A two-helix minibinder on a mycoplasmal BspA protein

The surface this binder covers, on a BspA family leucine-rich repeat protein from Mycoplasma capricolum, is made of short strands and loops in which aromatic side chains lie among glutamates. The binder lays two helices across it. None of the designs has been made or assayed; structures and binding effects alike are computed.

Target sequence: MKDKFKQAIYNADKTECLEIGYFENWKGVVEIEKFPETVKKVPNVLPKEITSLESAFSCNQNTYIDGIQCWDTSNVTDMNYMFCWAENFNQDISSWNTSNVIDMSSMFCFAESFNQPIGN

Starting binder: QEKRLKTIQRASFHLAMAIRNRNRFFEAVEKLKKAKSESEKERYRFQMNQYRNKAIDWLEMFLKYAKLLQ

Predicted structure:
């Protein structure tokens, strides 16, 4: 597979991801490139190649990240630490399909504001 | 006391994540050394760079919270 990685592209102040980055991770699967803590807007299409969202928005500063509400997560198996220490995060992501995710217990560790139903 | 304990927990978490990503960086270095094709080498260089950058980011956050304890 030629395209197991892609460099992310951001706007100047890194509040918006213009193109989602990804890479082959330590387990040999495609993982999303972690977003800077300031990102509050992302593309509304999640590349289908991505099966790991590990730490993607850890320590994120925002209550809401525009675009993730549209993501198709049906191919995702790993959301470990995805919003860990995202202290203000409280967005409705109940539309996400989490049935293939192996472990979600660390997904919101120390995410003290989160109070939303999770998919399924 | 509770504020200080929370800061210790945050610093400890960031340090642990920095170490985790540093270890994955060294694993990527070993994979790059064993890579046979240019496609494999390019993949492992990208992987190596990702884990180096993550380790640095987590370490910087650790140092930020560690300074609050001084």
């Amino acid at each position: 597979m030629k395209d197991k990685f892609k460099q992310a592209i951001y706007n100047a102040d890194k509040t918006e991801c213009l193109e989602i980055g990804y890479f082959e991770n330590w387990k040999g699967v495609v993982e999303i490139e972690k977003f800077p803590e300031t990102v509050k807007k992302v593309p509304n299409v999640l590349p289908k190649e991505i099966t790991s969202l590990e730490s993607a928005f850890s320590c994120n500063q925002n209550t809401y990240i525009d675009g993730i509400q549209c993501w198709d997560t049906s191919n995702v198996t790993d959301m470990n630490y995805m919003f860990c220490w995202a202290e203000n995060f409280n967005q409705d992501i109940s539309s996400w399909n989490t049935s293939n995710v192996i472990d979600m217990s660390s997904m919101f560790c120390f995410a003290e504001s989160f109070n939303q139903p999770i998919g399924n | 006391q509770e504020k200080r304990l929370k800061t210790i927990q945050r610093a400890s978490f960031h340090l642990a994540m920095a170490i985790r990503n540093r270890n994955r960086f060294f694993e990527a270095v070993e994979k790059l050394k064993k890579a046979k094709s240019e496609s494999e080498k390019e993949r492992y260089r990208f992987q190596m760079n990702q884990y180096r950058n993550k380790a640095i980011d987590w370490l910087e956050m650790f140092l930020k919270y560690a300074k609050l304890l001084q």

Every substitution is made in the incumbent, the best binder so far, which stays in place unless a design betters it.

Our model estimates that Ser12→Ala with Gln47→Arg leaves binding about unchanged. Position 12 makes no steady contact either way. On the second helix, Arg47 keeps the glutamine's hydrogen bonds to the backbone of target Glu24 and Asn25, and adds packing and a salt bridge to Glu24. Binder Lys31 loses its bond to the backbone of target Trp26, perhaps offsetting the gain.

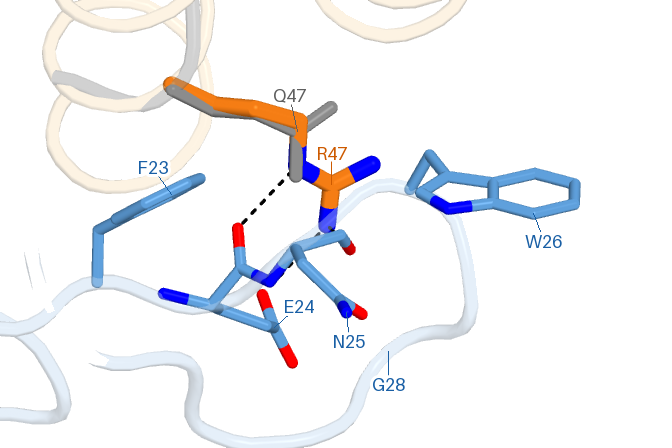
Gln47→Arg beside target Phe23, Glu24, Asn25 and Trp26, with the old side chain gray, the new one orange and the target blue. Dashes in these pictures mark polar contacts in a single prediction; a bond that most other predictions lack is treated as absent in the text.

Arg43→Lys with Phe46→Tyr is predicted to have little effect on binding. On the second helix, lysine preserves the salt bridge to target Glu24 but no longer reaches Lys4 and Phe5. Tyrosine stays against target Phe5 and Phe23 and adds a hydrogen bond to Glu33. The exchanges may roughly balance.

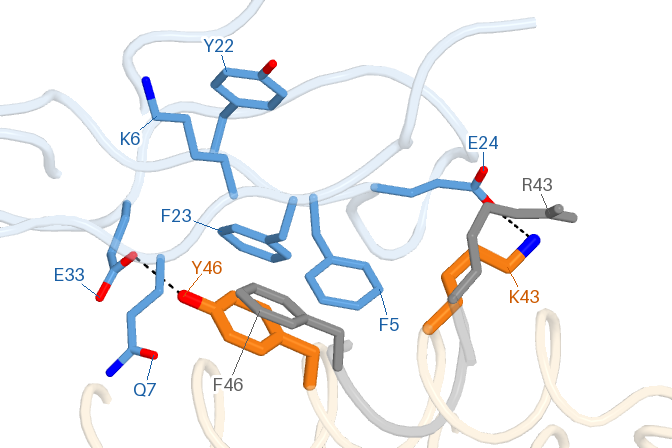
Arg43→Lys and Phe46→Tyr near target Phe5, Phe23, Glu24 and Glu33.

Against the incumbent, the design with Gln9→Met, Phe13→Gln and Gln50→Leu is computed to be far worse. Phe13, on the first helix, packs against target Tyr81, Cys84 and Trp85; glutamine instead hydrogen-bonds to Trp85 and, like Met9, touches Phe110. Leu50 keeps target Phe23 but leaves Glu33. Losing the ring is a plausible cause, though it is not isolated.

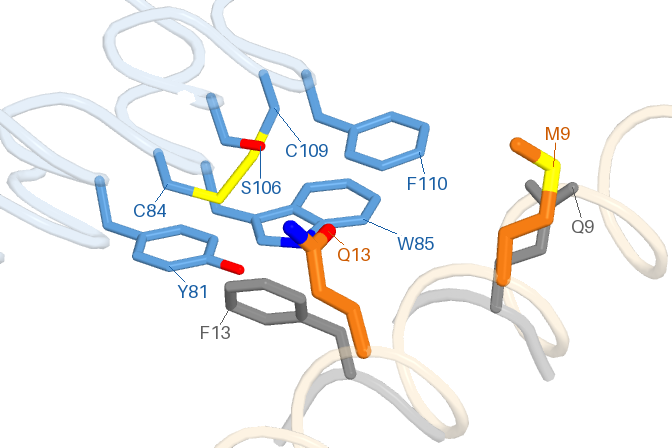
Phe13→Gln and Gln9→Met among target Tyr81, Cys84, Trp85 and Phe110.

Our model estimates that Lys6→Ile with Tyr51→Trp greatly diminishes binding. Binder Lys6 lies on target Trp85 and pairs with Glu112, whereas isoleucine finds no steady partner. Trp51 still packs on target Phe23 and Trp26 but lacks the tyrosine's hydrogen bond to the Trp26 backbone. Either loss could be responsible.

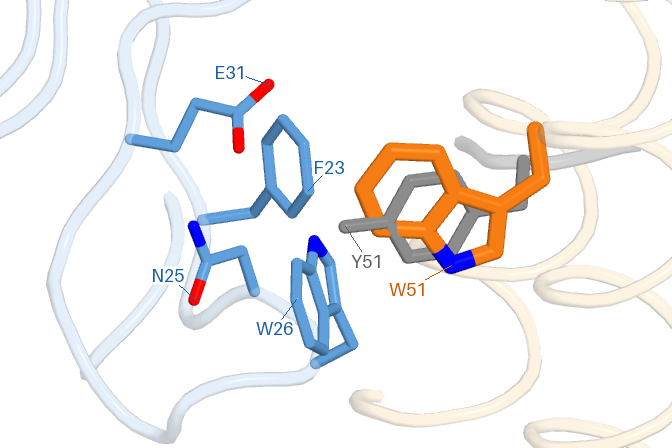
Tyr51→Trp beside target Phe23, Asn25 and Trp26.

Together, Gln9→Leu, Ser39→Asp and Trp58→Tyr are predicted to improve binding. Leucine settles on target Trp85, which glutamine only grazes, and Asp39 gains contact with target Met1. Tyr58 keeps target Lys34 and trades packing on Ser58 and Cys59 for a hydrogen bond to Ser58. A nonpolar side chain suits the tryptophan ring, but the credit cannot be divided. All three pass into the new incumbent.

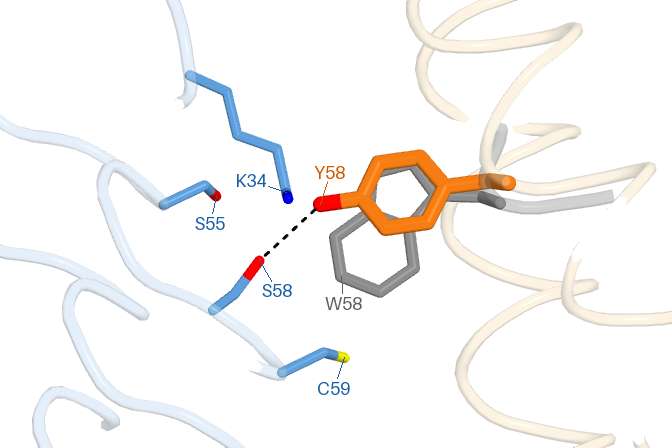
Trp58→Tyr near target Lys34, Ser58 and Cys59.

Set against this incumbent, Gln47→Arg with Asp57→Glu is roughly equivalent in predicted binding. Arginine again bridges to target Glu24 while binder Lys31 loses its backbone bond. Glu57 reaches target Lys34, which aspartate does not, but also approaches the like charge of Glu37, so attraction and repulsion may cancel.

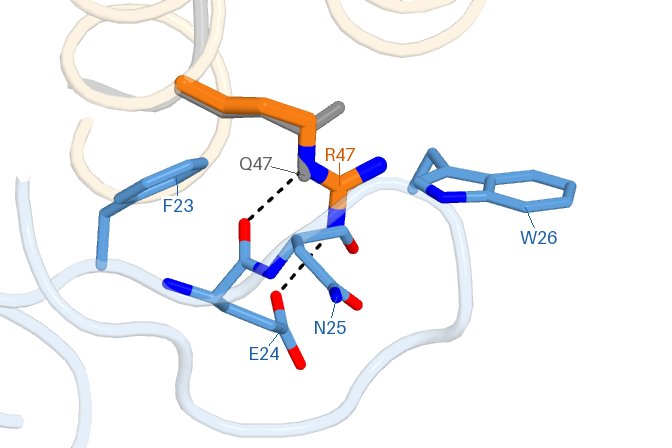
Gln47→Arg against target Phe23, Glu24, Asn25 and Trp26.

Our model estimates that Lys6→Ile with Arg10→Met sharply reduces binding. Both original side chains lie on target Trp85 and end in salt bridges, Lys6 to Glu87 and Glu112, Arg10 to Glu87. Methionine retains only the packing and isoleucine retains nothing. This acidic patch appears to need positive charge.

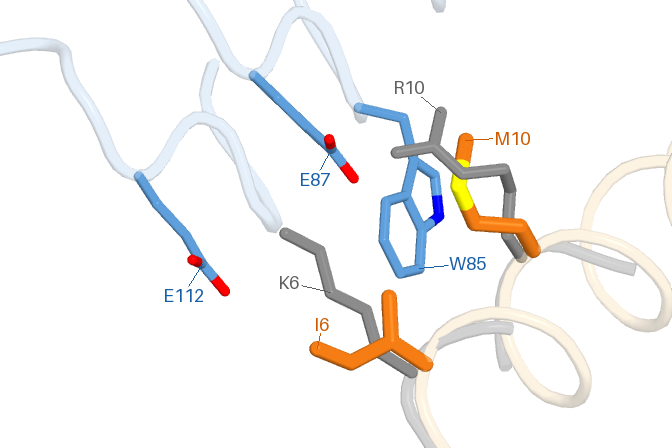
Lys6→Ile and Arg10→Met beside target Trp85, Glu87 and Glu112.

Gln47→Leu with Tyr51→Asn is expected to weaken binding greatly. Leucine packs on target Phe23 and Asn25, but its side chain cannot hydrogen-bond to the backbone as glutamine does. Asparagine, much shorter than tyrosine, loses target Phe23 and Trp26 altogether. The second helix probably depends on these attachments to the strand edge.

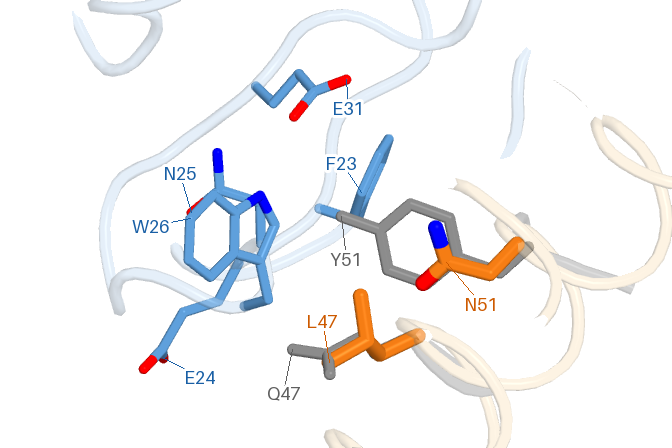
Gln47→Leu and Tyr51→Asn along target Phe23 to Trp26.

Compared with the incumbent, Arg10→Leu, Gln47→Glu and Gln50→Tyr give far worse predicted binding. The complex cannot be modelled reliably, so the new contacts are unknown. The replaced residues supply a salt bridge to target Glu87, bonds to the backbone of Glu24 and Asn25, and a hydrogen bond to Glu33, all of which are put at risk.

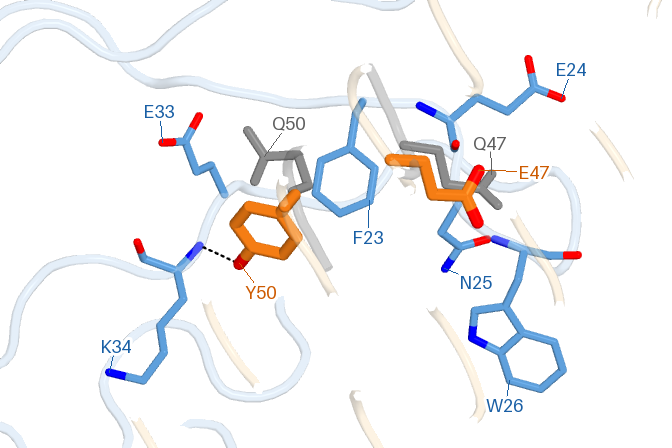
Gln47→Glu and Gln50→Tyr with target Phe23, Glu24, Asn25 and Glu33.

Our model estimates that Phe13→Tyr with Gln50→Val boosts binding. Tyrosine keeps a ring on target Cys84 and Trp85, touching Tyr81 in place of Cys59. Valine stays on target Phe23 and gives up the hydrogen bond to Glu33, which thus seems dispensable. A closer fit against the aromatics may explain the gain, though the contacts do not settle it. Both substitutions join the incumbent.

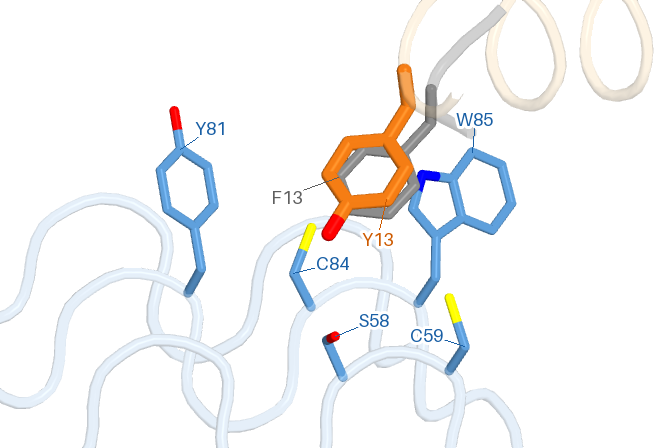
Phe13→Tyr among target Cys59, Tyr81, Cys84 and Trp85.

Gln47→Arg with Met61→Leu is predicted to make little difference to binding. Once more the new salt bridge to target Glu24 comes with the loss of binder Lys31's backbone bond. At position 61, either side chain merely brushes target Glu37.

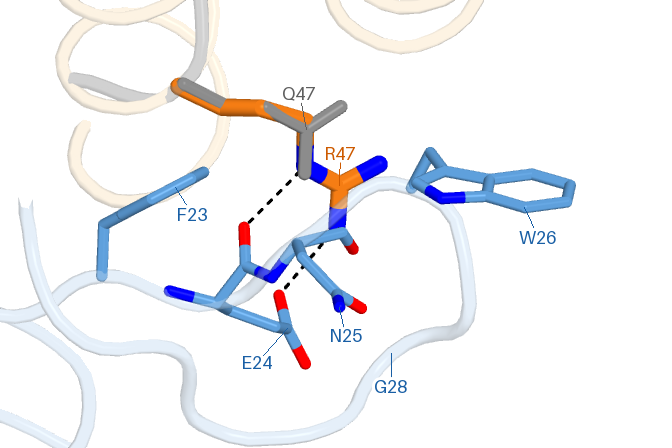
Gln47→Arg near target Phe23, Glu24, Asn25 and Trp26.

Relative to the incumbent, Tyr44→Asn with Gln47→Glu is computed to bind worse. Asn44 drops a marginal contact with target Glu24. Glu47 exchanges the bonds to the backbone of target Glu24 and Asn25 for one to Trp26, and binder Lys31 loses its own bond there. A carboxylate cannot donate hydrogen bonds as an amide does, and Glu24 may repel it.

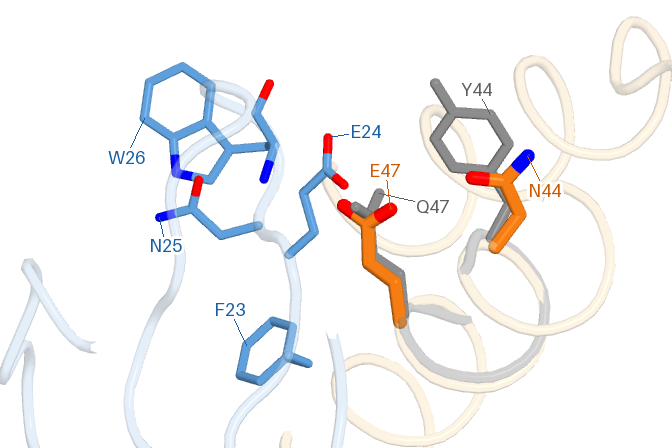
Gln47→Glu and Tyr44→Asn beside target Glu24, Asn25 and Trp26.

Our model estimates that Arg24→Leu, Arg43→Leu and Phe46→Tyr leave binding much as it is. The leucines forfeit salt bridges to target Glu54 and Glu24, but Leu24 still packs on Trp26 and Leu43 on Phe5. Tyr46 adds hydrogen bonds to target Glu33 and the backbone of Lys6 and Gln7. Either these compensate, or the two bridges contribute little.

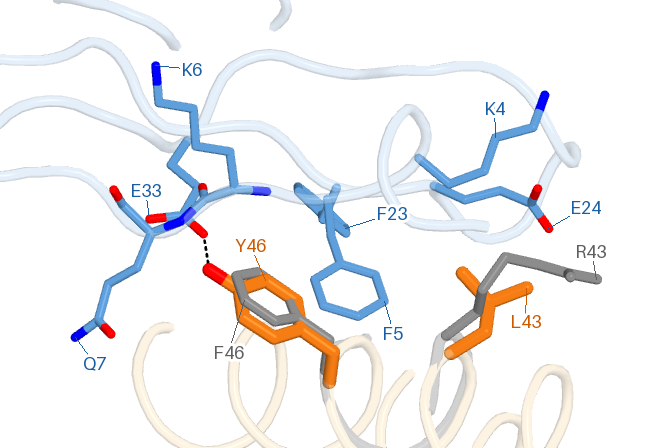
Arg43→Leu and Phe46→Tyr near target Phe5, Lys6, Gln7, Glu24 and Glu33.

Arg10→Trp with Tyr58→Trp is predicted to weaken binding severely. Trp10 packs on target Cys59 and Trp85 but cannot form the salt bridge to Glu87. Trp58 regains target Lys34 and Cys59, while binder Glu42 and Arg43 leave target Phe5. Since the starting design accommodates Trp58, position 10 is the likelier cause.

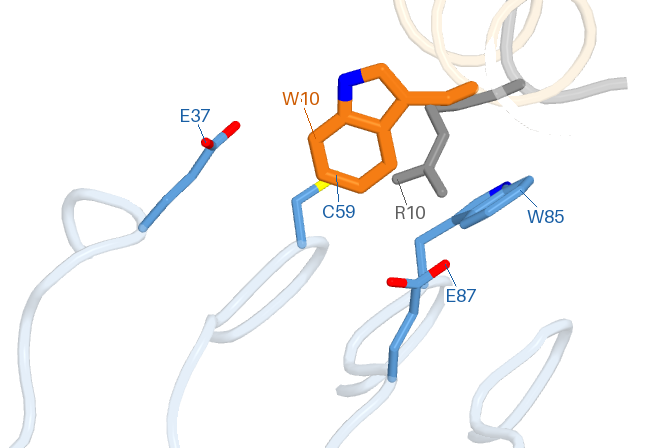
Arg10→Trp among target Cys59, Trp85 and Glu87.

Beside the incumbent, the design with Leu9→Phe, Met17→Ile and Tyr44→His is far worse in modelled binding. Leu9 packs on target Trp85 and Phe110, whereas phenylalanine only skims Trp85, suggesting that the rigid ring fits poorly. Ile17 loses a faint contact with target Tyr81, and His44 remains marginal at Glu24. These modest changes do not fully explain so large a fall.

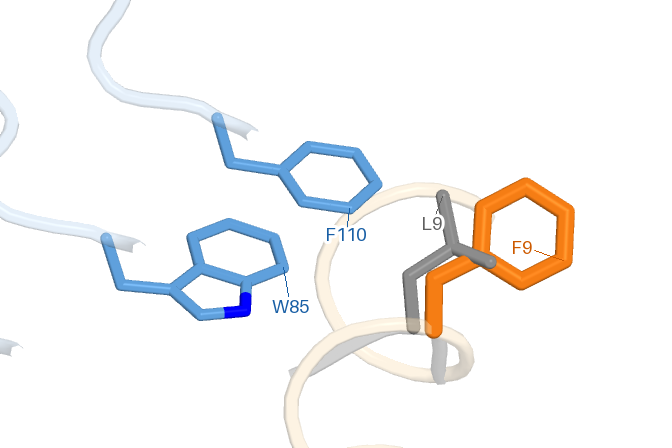
Leu9→Phe beside target Trp85 and Phe110.

Our model estimates that Arg10→Ala with Arg24→Gly greatly diminishes binding. Alanine still touches target Trp85 but loses Glu87. Glycine loses both target Trp26 and Glu54, and may also loosen the first helix. Unlike the earlier leucine, it leaves nothing at position 24 to cover the tryptophan.

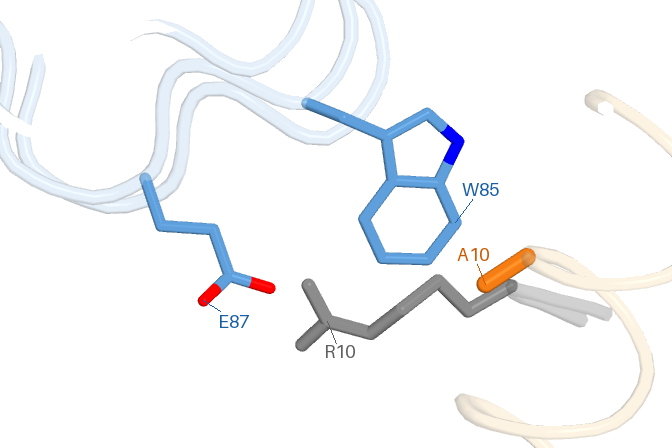
Arg10→Ala beside target Trp85 and Glu87.

The best design overall carries Gln9→Leu, Phe13→Tyr, Ser39→Asp, Gln50→Val and Trp58→Tyr. It is predicted to bind better than the start, through a confidently modelled interface.

Final binder: QEKRLKTILRASYHLAMAIRNRNRFFEAVEKLKKAKSEDEKERYRFQMNVYRNKAIDYLEMFLKYAKLLQ

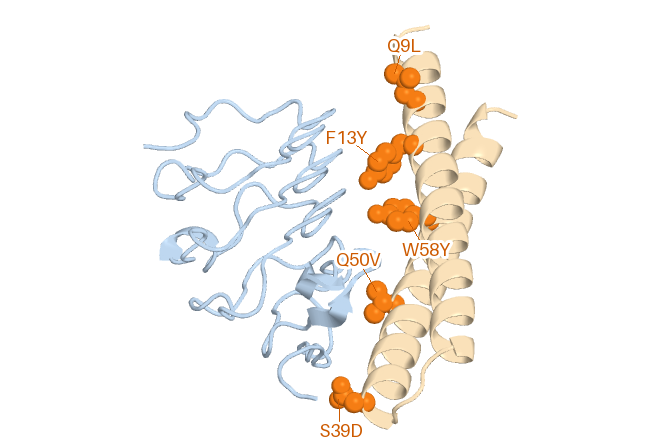
The final complex, with the target pale blue, the binder pale orange and the side chains that differ from the start as orange spheres.

On the first helix, the predictions favor surrounding target Trp85 with leucine at 9, an aromatic ring at 13, and long cationic side chains at 6 and 10 that reach Glu87 and Glu112. Every design that removes either charge fares far worse, though always with other substitutions present. Binder Arg20 and Arg24 pair with target Glu54, but leucine can serve at 24, where it still covers Trp26.

On the second helix, they favor phenylalanine or tyrosine at 46, valine at 50 and tyrosine at 51 around target Phe23, with Tyr51 also bonding to the Trp26 backbone. Position 47 prefers glutamine or arginine, which bond to the backbone of target Glu24 and Asn25. Position 43 tolerates lysine or leucine alongside Tyr46, and binder Lys54 pairs with target Glu31. The changes to avoid, on these predictions, are neutral residues at 6 or 10, phenylalanine at 9, loss of the ring at 13, glycine at 24, leucine or glutamate at 47, and replacement of Tyr51.